Antibody variants against citrate lyase acyl carrier protein

The target is citrate lyase acyl carrier protein from Leuconostoc mesenteroides subsp. cremoris.

Target sequence: MEIKKTAIAGTLESSDVQIMLSKGTVGVEFDLVSDVAKQFADDIKSTIKETLGLYGIENAVVKVVDKGALDMVIKARTLTAIQRALDAVDQPNWEVL

Starting antibody Fv: VH: QVQLVQSGAEVKKPGASVKVSCKASGYTDTDYLINWVRQATGQGLEWMGWINPKNGKTGYAQKFQGRVTMTRNTSISTAYMELSSLRSEDTAVYYCARQDAEYYISDDDYWGQGTTVTVSS VL: QSVLTQPPSVSAAPGQKVTISCSGSSSSIGRFVVSWYQQLPGTAPKLLIYDNDDRASGIPDRFSGSKSGTSATLGITGLQTGDEADYYCGTDPIGTVFSIVFGGGTKLTVL

In silico complex, binder last:
Amino acid sequence: MEIKKTAIAGTLESSDVQIMLSKGTVGVEFDLVSDVAKQFADDIKSTIKETLGLYGIENAVVKVVDKGALDMVIKARTLTAIQRALDAVDQPNWEVL
Amino acid sequence: QVQLVQSGAEVKKPGASVKVSCKASGYTDTDYLINWVRQATGQGLEWMGWINPKNGKTGYAQKFQGRVTMTRNTSISTAYMELSSLRSEDTAVYYCARQDAEYYISDDDYWGQGTTVTVSS
Amino acid sequence: QSVLTQPPSVSAAPGQKVTISCSGSSSSIGRFVVSWYQQLPGTAPKLLIYDNDDRASGIPDRFSGSKSGTSATLGITGLQTGDEADYYCGTDPIGTVFSIVFGGGTKLTVL
């Protein structure tokens, strides 16, 4: 599937994550800032990449500002960003879950 | 119907501060970010930062970090940009612009009329 | 610092087509989406194009955008004297703060 709009989900509040999802051409590329230790950066990226995979999104640019979000929050914000990015005018119904 | 109305022109001396206001109407102001952009006479556009009126969070361009403060008063739907330690190079028109919080740059584009700030001795 | 390069001016006759280029790098235009703004004399900027090629609300289809590699192009067909303005490209540079970097601007003269 292909991203149509650059969409944003989440906030900069404590324990939240803000995700901006844009068109990409060279796989999934990340621009990540996190309040947590560097070792959790890979977990954040994996959670986002897995969630994009549920929608068959193979190419994207993902900007992430993490304020200590749990994995379930990261997944929820990613799902919202995906739905906003795919729900352009003329999109079919996306019942993938 | 959606409208951003900015405060009037200002004349300041070097070293002073200026605070420009941007009053929102015709929409729920806490659902949208406010960007600030300036333009010196005969020059291009320069992004300064954004504020989220809902929570007061900000993001500043590195050039202005330490000199700019963006605030808001949600009871009167007004955002503010304050620039301190003014220099002659800060002479410009200052714009506020609305940004949808759900999209980066989208067709929901509204700008204030601009505020001329002149810094001279 | 501006990392987006635009020609300082372009000109064409009424009814003709013009293109305005915006050159960046793999870390700007090559990676993020491009927007285009029109600024008529004495007015605030107005969004023309976002997400590389989407027209903003109320913008006629004679305005178009495209992006290839590290370069973006604004196309204007059926030029009118009212199109005489400054045009700016913008993108989000590499960084973790949502932001905008503008090109230096292009003055369009309709002769």
């Amino acid at each position: 599937m292909e991203i149509k709009k650059t969409a944003i989900a989440g906030t900069l509040e404590s324990s939240d994550v803000q995700i901006m999802l844009s068109k990409g051409t060279v796989g999934v590329e990340f621009d990540l800032v996190s309040d947590v230790a560097k070792q959790f950066a890979d977990d954040i990226k994996s959670t986002i990449k897995e969630t994009l995979g549920l929608y068959g999104i193979e190419n994207a640019v993902v900007k992430v500002v993490d304020k200590g979000a749990l994995d379930m929050v990261i997944k929820a914000r990613t799902l919202t960003a995906i739905q906003r990015a795919l729900d352009a005018v003329d999109q079919p119904n996306w019942e993938v879950l | 119907q959606v409208q951003l109305v900015q405060s009037g022109a200002e004349v300041k001396k070097p070293g002073a501060s200026v605070k420009v206001s941007c009053k929102a109407s015709g929409y729920t102001d806490t659902d949208y970010l406010i960007n600030w952009v300036r333009q010196a006479t005969g020059q291009g556009l320069e992004w300064m930062g954004w504020i989220n009126p809902k929570n007061g969070k900000t993001g500043y361009a590195q050039k202005f970090q330490g000199r700019v403060t963006m605030t808001r008063n949600t009871s009167i739907s007004t955002a503010y940009m304050e620039l301190s330690s003014l220099r002659s190079e800060d002479t410009a028109v200052y714009y506020c612009a609305r940004q949808d919080a759900e999209y980066y740059i989208s067709d929901d584009d509204y700008w204030g009329q601009g505020t001329t700030v002149t810094v001279s001795s | 610092q501006s990392v987006l390069t635009q020609p300082p001016s372009v000109s064409a006759a009424p009814g003709q087509k013009v293109t305005i280029s915006c050159s960046g790098s793999s870390s700007s235009i090559g990676r993020f989406v491009v927007s285009w703004y029109q600024q008529l004399p004495g007015t605030a900027p107005k969004l023309l194009i976002y997400d590389n090629d989407d027209r903003a609300s109320g913008i006629p289809d004679r305005f178009s955008g495209s992006k290839s590699g590290t370069s973006a192009t604004l196309g204007i067909t059926g030029l009118q004297t009212g199109d005489e303005a400054d045009y700016y490209c913008g993108t989000d540079p590499i960084g973790t703060v949502f932001s905008i970097v503008f090109g230096g601007g292009t003055k369009l003269t309709v002769l």

All structures and outcomes here are computed predictions, and experiments might show something different.

Candidate 1. Imagine the starting design, our current lead, with H:Y104L and L:D51Q (H: and L: mark the sequentially numbered heavy and light chains; target residues have no prefix). How would its affinity compare?

Result: Predicted affinity is far lower. In the lead, H:Y104 lies against T6 and M20 and pairs backbones with T6, while L:D51 hydrogen-bonds to T6 and K23. The variant cannot be placed reliably. Disturbing two partners of T6 may be the cause, but neither replacement can be blamed alone.

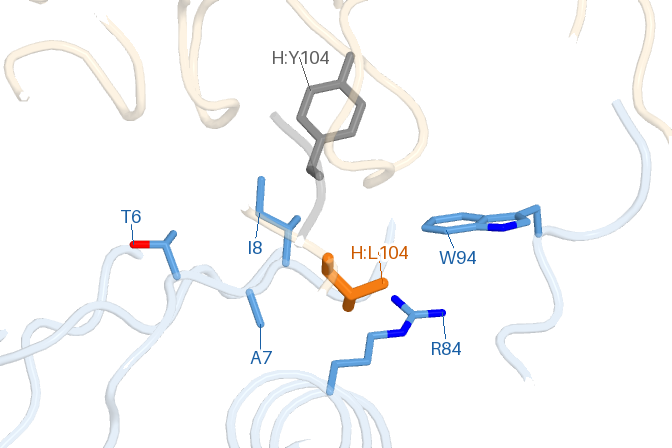
H:Y104L, with the old binder overlaid on the new pose, shows the old side chain in gray, the new in orange, and target T6, A7, I8, R84 and W94 in blue. These views use one predicted model apiece and draw its polar contacts as dashes; the discussion ignores those that don't recur across predictions.

Candidate 2. Do H:A101G and L:D51N do anything to binding?

Result: Yes, they weaken predicted binding, and the binder sits differently. H:G101 gives up a faint contact with I8, and L:N51 only grazes T6, M20 and S22, without aspartate's hydrogen bonds. Since asparagine is similar in size, the carboxylate may matter, though glycine could also loosen its loop.

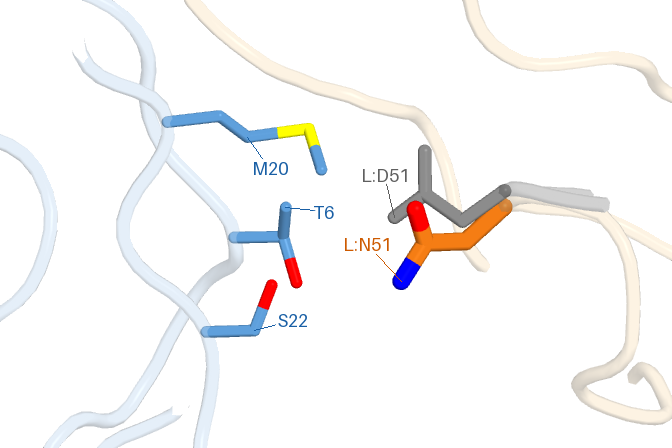
L:D51N near T6, M20 and S22, with the old binder overlaid on the new pose.

Candidate 3. Suppose the budget covers only variants that improve binding. Does H:N55W with L:D51Y qualify?

Result: It doesn't; predicted binding falls sharply. Bulky rings replace small polar groups that hydrogen-bond to the target, H:N55 to E13 and L:D51 to T6. Crowding is plausible, but no dependable arrangement emerges to confirm it.

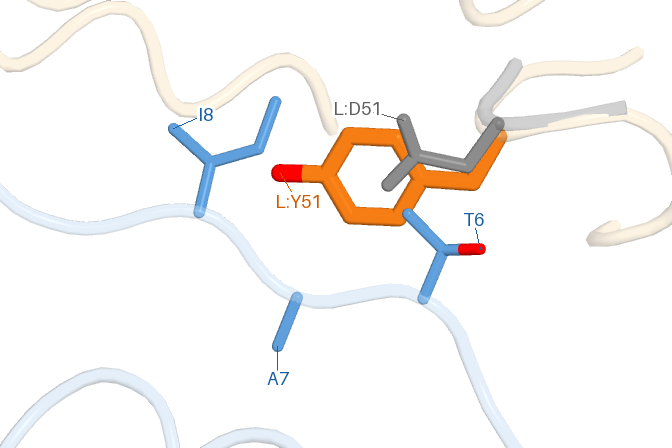
L:D51Y near T6, A7 and I8, with the old binder overlaid on the new pose.

Candidate 4. Does L:N52Y improve recognition of the target?

Result: No, predicted recognition is essentially unaffected. This CDR-L2 asparagine only brushes K23, and tyrosine finds no lasting partner, so little seems at stake here.

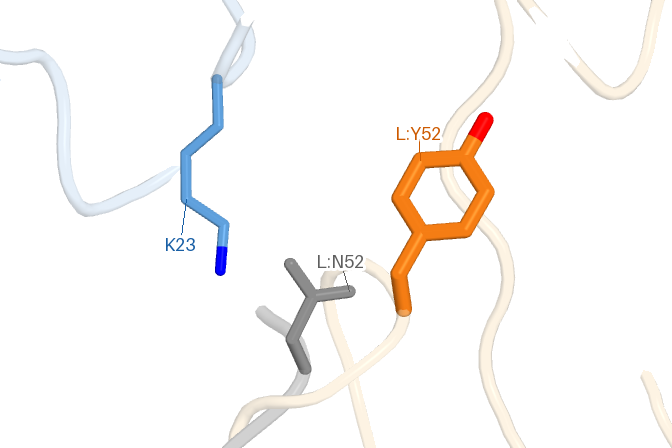
L:N52Y beside K23.

Candidate 5. Picture the current lead with H:E102I and L:T96Y. How would affinity compare?

Result: Predicted affinity is comparable. H:I102 loses the salt bridge to R84 but still rests against it and keeps the backbone hydrogen bond with I8. L:Y96 trades a glancing contact with D31 for a bond from its backbone to K63. The effects may be small or may cancel.

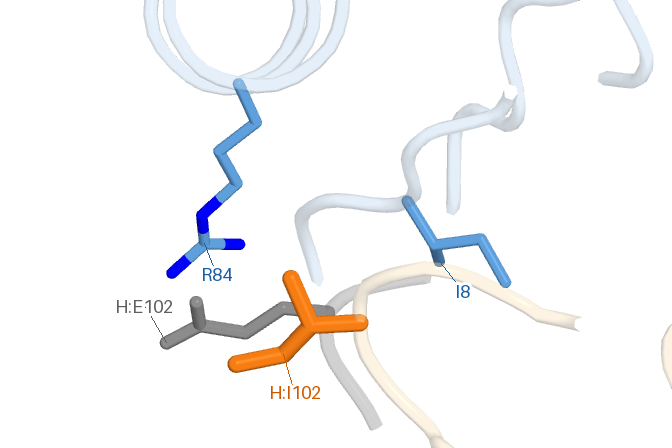
H:E102I beside I8 and R84.

Candidate 6. Does L:F32V affect binding at all?

Result: Not really, it is predicted to be neutral. The CDR-L1 ring covers V61 and K63, whereas valine hardly reaches K63. New contacts from L:D92 to M20 and K63, and from L:V97 to Q18, may compensate.

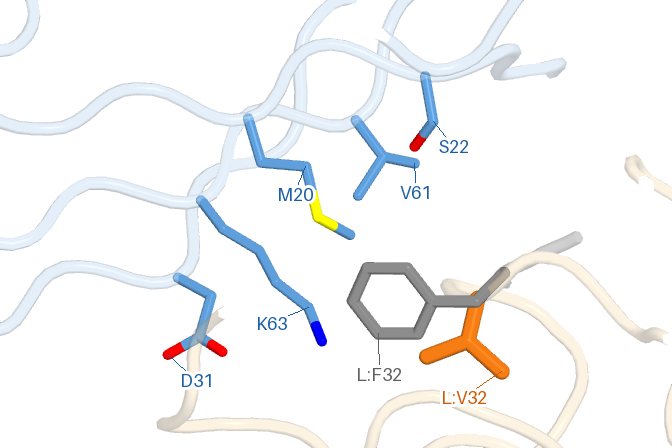
L:F32V among M20, S22, D31, V61 and K63.

Candidate 7. If only stronger binders earn a place, does H:E102Q qualify?

Result: It qualifies; predicted binding goes up, and this becomes the current lead. In CDR-H3, glutamine keeps the backbone bond with I8 and the packing against R84, but being uncharged it loses the salt bridge. These contacts do not explain the gain.

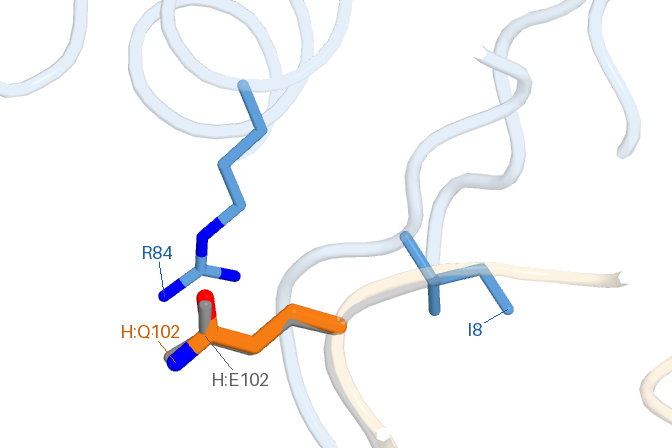
H:E102Q beside I8 and R84.

Candidate 8. Does H:Y103K confer better recognition?

Result: No, predicted recognition worsens. Tyrosine nestles against K5, A7 and R84, while lysine merely skims T6, A7 and I8. Lost packing is the likely cost, and a positive charge probably sits poorly near K5 and R84.

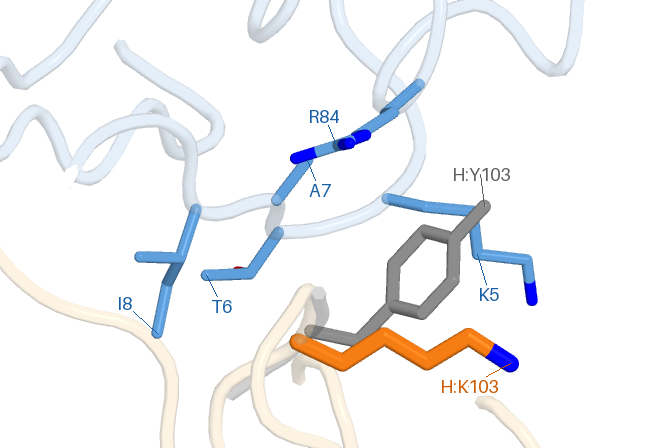
H:Y103K among K5, T6, A7, I8 and R84.

Candidate 9. Imagine changing the current lead only by L:G95E. Where would its affinity stand?

Result: Modelled affinity is roughly unchanged. The CDR-L3 glycine's backbone bond to D31 disappears, and glutamate only grazes K63. Gains elsewhere, including a hydrogen bond from H:Y103 to the R84 backbone, may offset this.

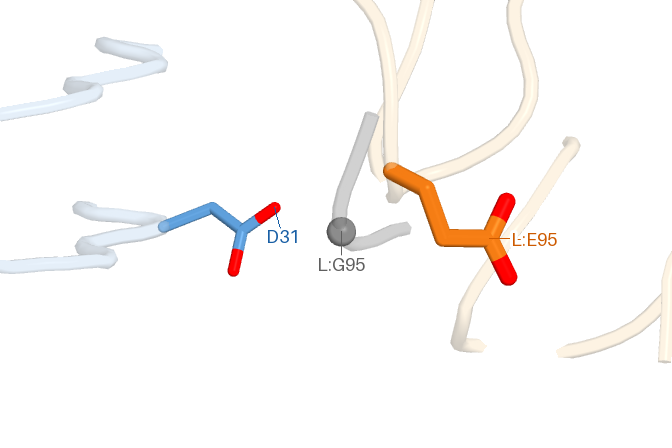
L:G95E beside D31.

Candidate 10. Do H:A101L and H:Q102W make any difference to binding?

Result: Not really, the prediction is neutral. H:L101 hardly meets I8, just like alanine, and H:W102 keeps the I8 backbone bond and R84 packing. The added bulk finds no new partner.

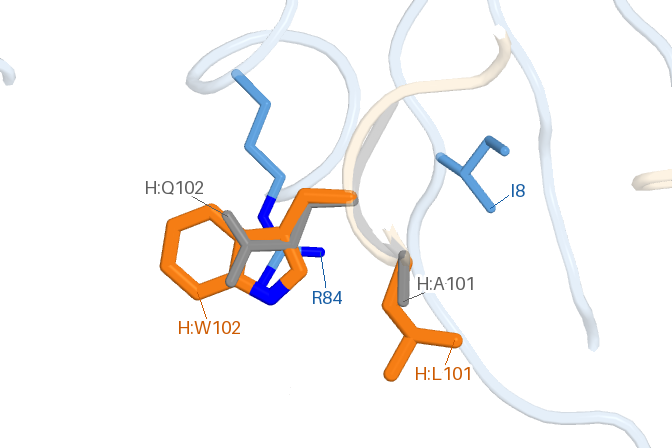
H:Q102W and H:A101L beside I8 and R84.

Candidate 11. On a budget reserved for improvements, does H:Q102I qualify?

Result: It doesn't; computed binding is flat. Isoleucine also leans on R84 and bonds with I8. That bond uses only backbone atoms, which may explain why such different side chains fit.

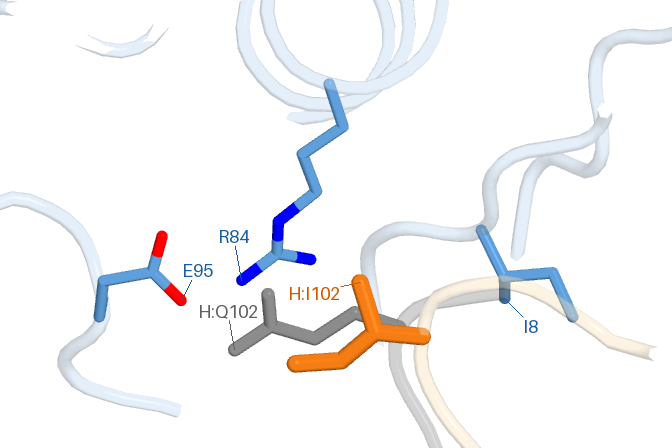
H:Q102I near I8, R84 and E95.

Candidate 12. Do L:T96S and L:F98N improve recognition?

Result: No, predicted recognition is far worse. In the lead, the L:T96 backbone bonds to K63 and L:F98 rests on I8. Removing nonpolar bulk at both sites may unsettle CDR-L3, but the variant's placement is too uncertain to tell.

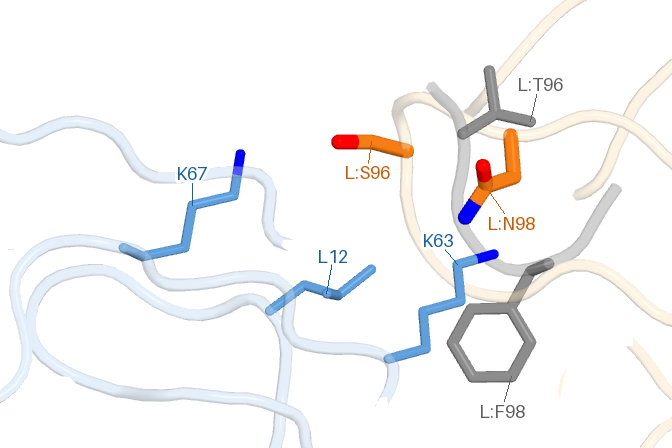
L:F98N and L:T96S near L12, K63 and K67, with the old binder overlaid on the new pose.

Candidate 13. Consider the current lead with H:Q102Y and H:Y103L. How would affinity compare?

Result: Expected affinity is lower. H:Y102 preserves glutamine's contacts, while H:L103 holds K5 and A7 but loses R84. That points tentatively to the leucine, although the replacements come together and CDR-L2 also loses bonds to T6 and K23.

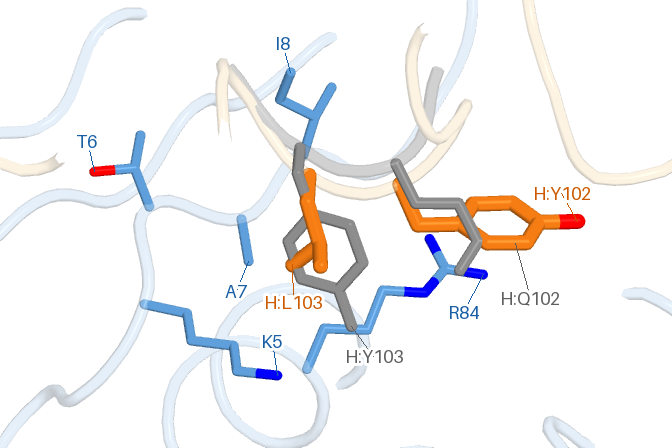
H:Y103L and H:Q102Y among K5, T6, A7, I8 and R84.

Candidate 14. Does L:D92L do anything to binding?

Result: Not really, predicted binding holds steady. This CDR-L3 position swaps a salt bridge with K63 for packing against M20 and K63. Methionine and the hydrocarbon stem of lysine both suit leucine, so the exchange may be about even.

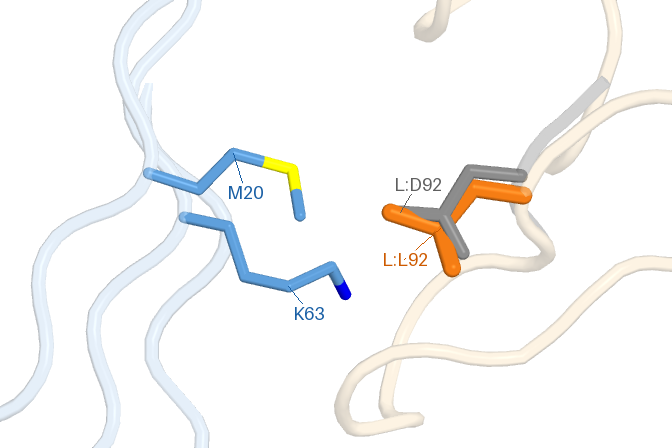
L:D92L beside M20 and K63.

Candidate 15. If only improved binding justifies the expense, does H:Q102E with L:D92P qualify?

Result: It qualifies; predicted binding rises greatly, and both replacements enter the current lead. H:E102 restores the R84 salt bridge, while L:P92 exchanges the K63 salt bridge for packing against M20 and K63. Leucine reaches the same partners without benefit, so proline's rigid backbone may help. Glutamate alone ranks below glutamine in candidate 7, which also hints at proline, but only the pair can be credited.

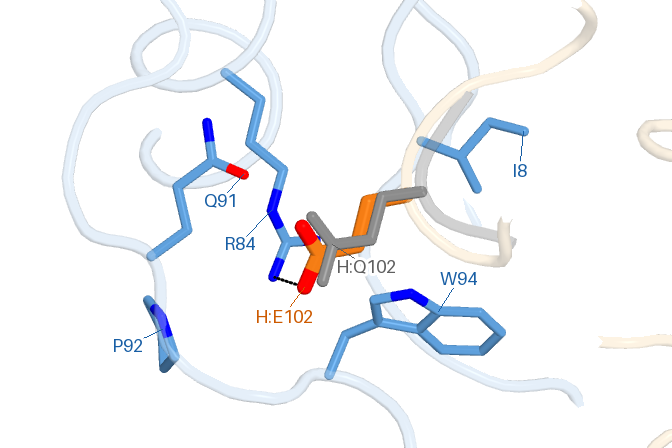
H:Q102E near target I8, R84, Q91, P92 and W94.

Candidate 16. Do H:P53D and L:G95S confer improved recognition?

Result: No, modelled recognition worsens greatly. Neither H:P53 nor H:D53 holds the target, yet their CDR-H2 neighbors H:W50 and H:N55 lose L12 and E13, suggesting a reshaped loop. L:S95 loses the D31 bond and just brushes K63. Candidate 9 tolerates that loss, so it may not be the whole cause.

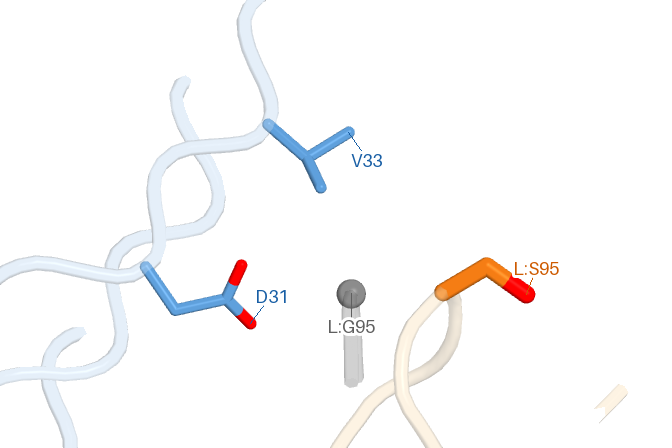
L:G95S beside D31 and V33.

Candidate 17. Imagine the current lead with only L:F32Y added. How would its affinity compare?

Result: Predicted affinity is lower. Tyrosine keeps the packing against D31, V61 and K63 and adds a hydrogen bond to D31, so the contacts do not explain the drop. Stripping water from the hydroxyl might cost more than the bond returns.

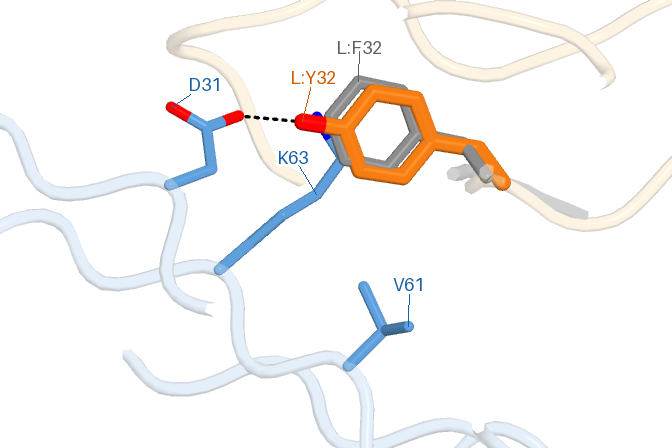
L:F32Y beside D31, V61 and K63.

Candidate 18. Does H:Y103L by itself affect binding?

Result: Yes, it weakens predicted binding. Leucine again keeps K5 and A7 but misses R84. Lysine loses that contact too, suggesting that tyrosine's long, flat ring is valuable for reaching the arginine.

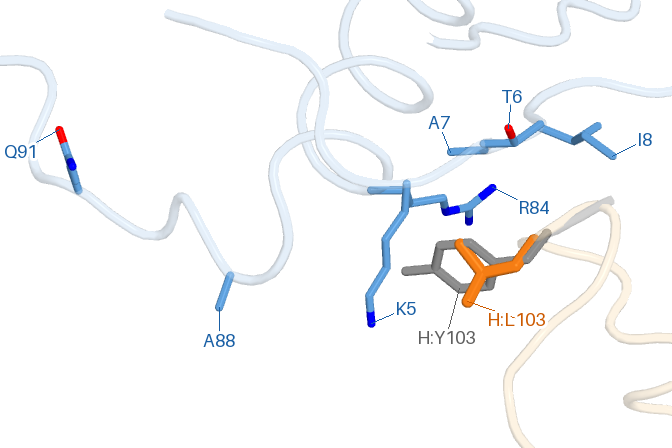
H:Y103L among target residues including K5, A7 and R84.

Candidate 19. With room only for improvements, does L:V97I with L:F98N qualify?

Result: It qualifies narrowly; predicted binding rises slightly, making this the current lead. L:I97 keeps valine's contacts with I8, Q18 and M20 and extends across the strands to I19, K63, V64 and V65. L:N98 largely gives up phenylalanine's hold on I8 and Q18. The broader packing may outweigh that loss, though neither replacement is tested alone.

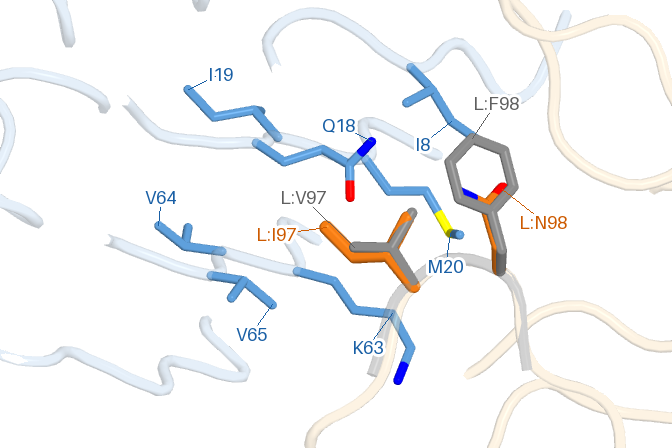
L:V97I and L:F98N among I8, Q18, I19, M20, K63, V64 and V65.

Candidate 19 is the best design overall and is predicted to bind far better than the start. It carries L:D92P, L:V97I and L:F98N, with H:E102 back as it began.

Its sequence: VH: QVQLVQSGAEVKKPGASVKVSCKASGYTDTDYLINWVRQATGQGLEWMGWINPKNGKTGYAQKFQGRVTMTRNTSISTAYMELSSLRSEDTAVYYCARQDAEYYISDDDYWGQGTTVTVSS VL: QSVLTQPPSVSAAPGQKVTISCSGSSSSIGRFVVSWYQQLPGTAPKLLIYDNDDRASGIPDRFSGSKSGTSATLGITGLQTGDEADYYCGTPPIGTINSIVFGGGTKLTVL

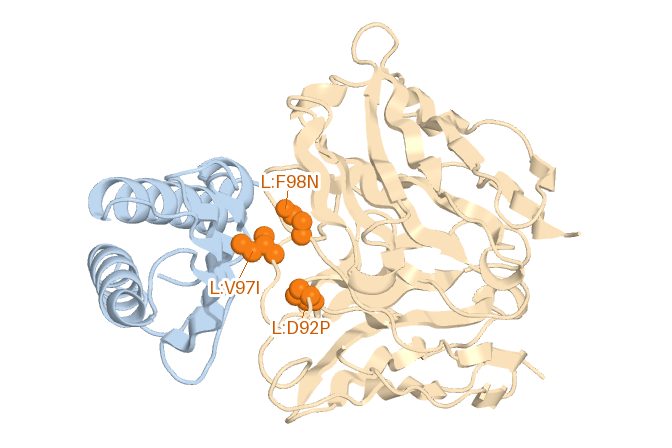
The whole final complex, with the target pale blue, the binder pale orange and side chains that differ from the start as orange spheres.

The predictions favor a binder that grips two main patches. Around K5 to I8 and the helix residue R84, they favor tyrosine at H:103 and a backbone bond from H:102 to I8. That position accepts varied side chains, and its salt bridge is no guarantee of benefit. H:Y104 and the small, acidic L:D51 hold T6 and seem worth keeping, though their replacements are tested only in pairs.

On the strands around M20 and K63, the predictions favor compact nonpolar residues, with proline at L:92 and isoleucine at L:97, each supported as part of a pair. The backbones of L:P93, L:G95 and L:T96 supply hydrogen bonds to K63 or D31, and phenylalanine is preferred to tyrosine at L:32. Beyond these patches, H:W50 covers L12, while H:K57 and L:D53 form salt bridges with E13 and K23.

The predictions argue against lysine or leucine at H:103, and against combining H:P53D with L:G95S or L:T96S with L:F98N, although L:F98N is tolerated in another setting. Extra bulk at H:101, H:102 or L:52 brings no predicted gain.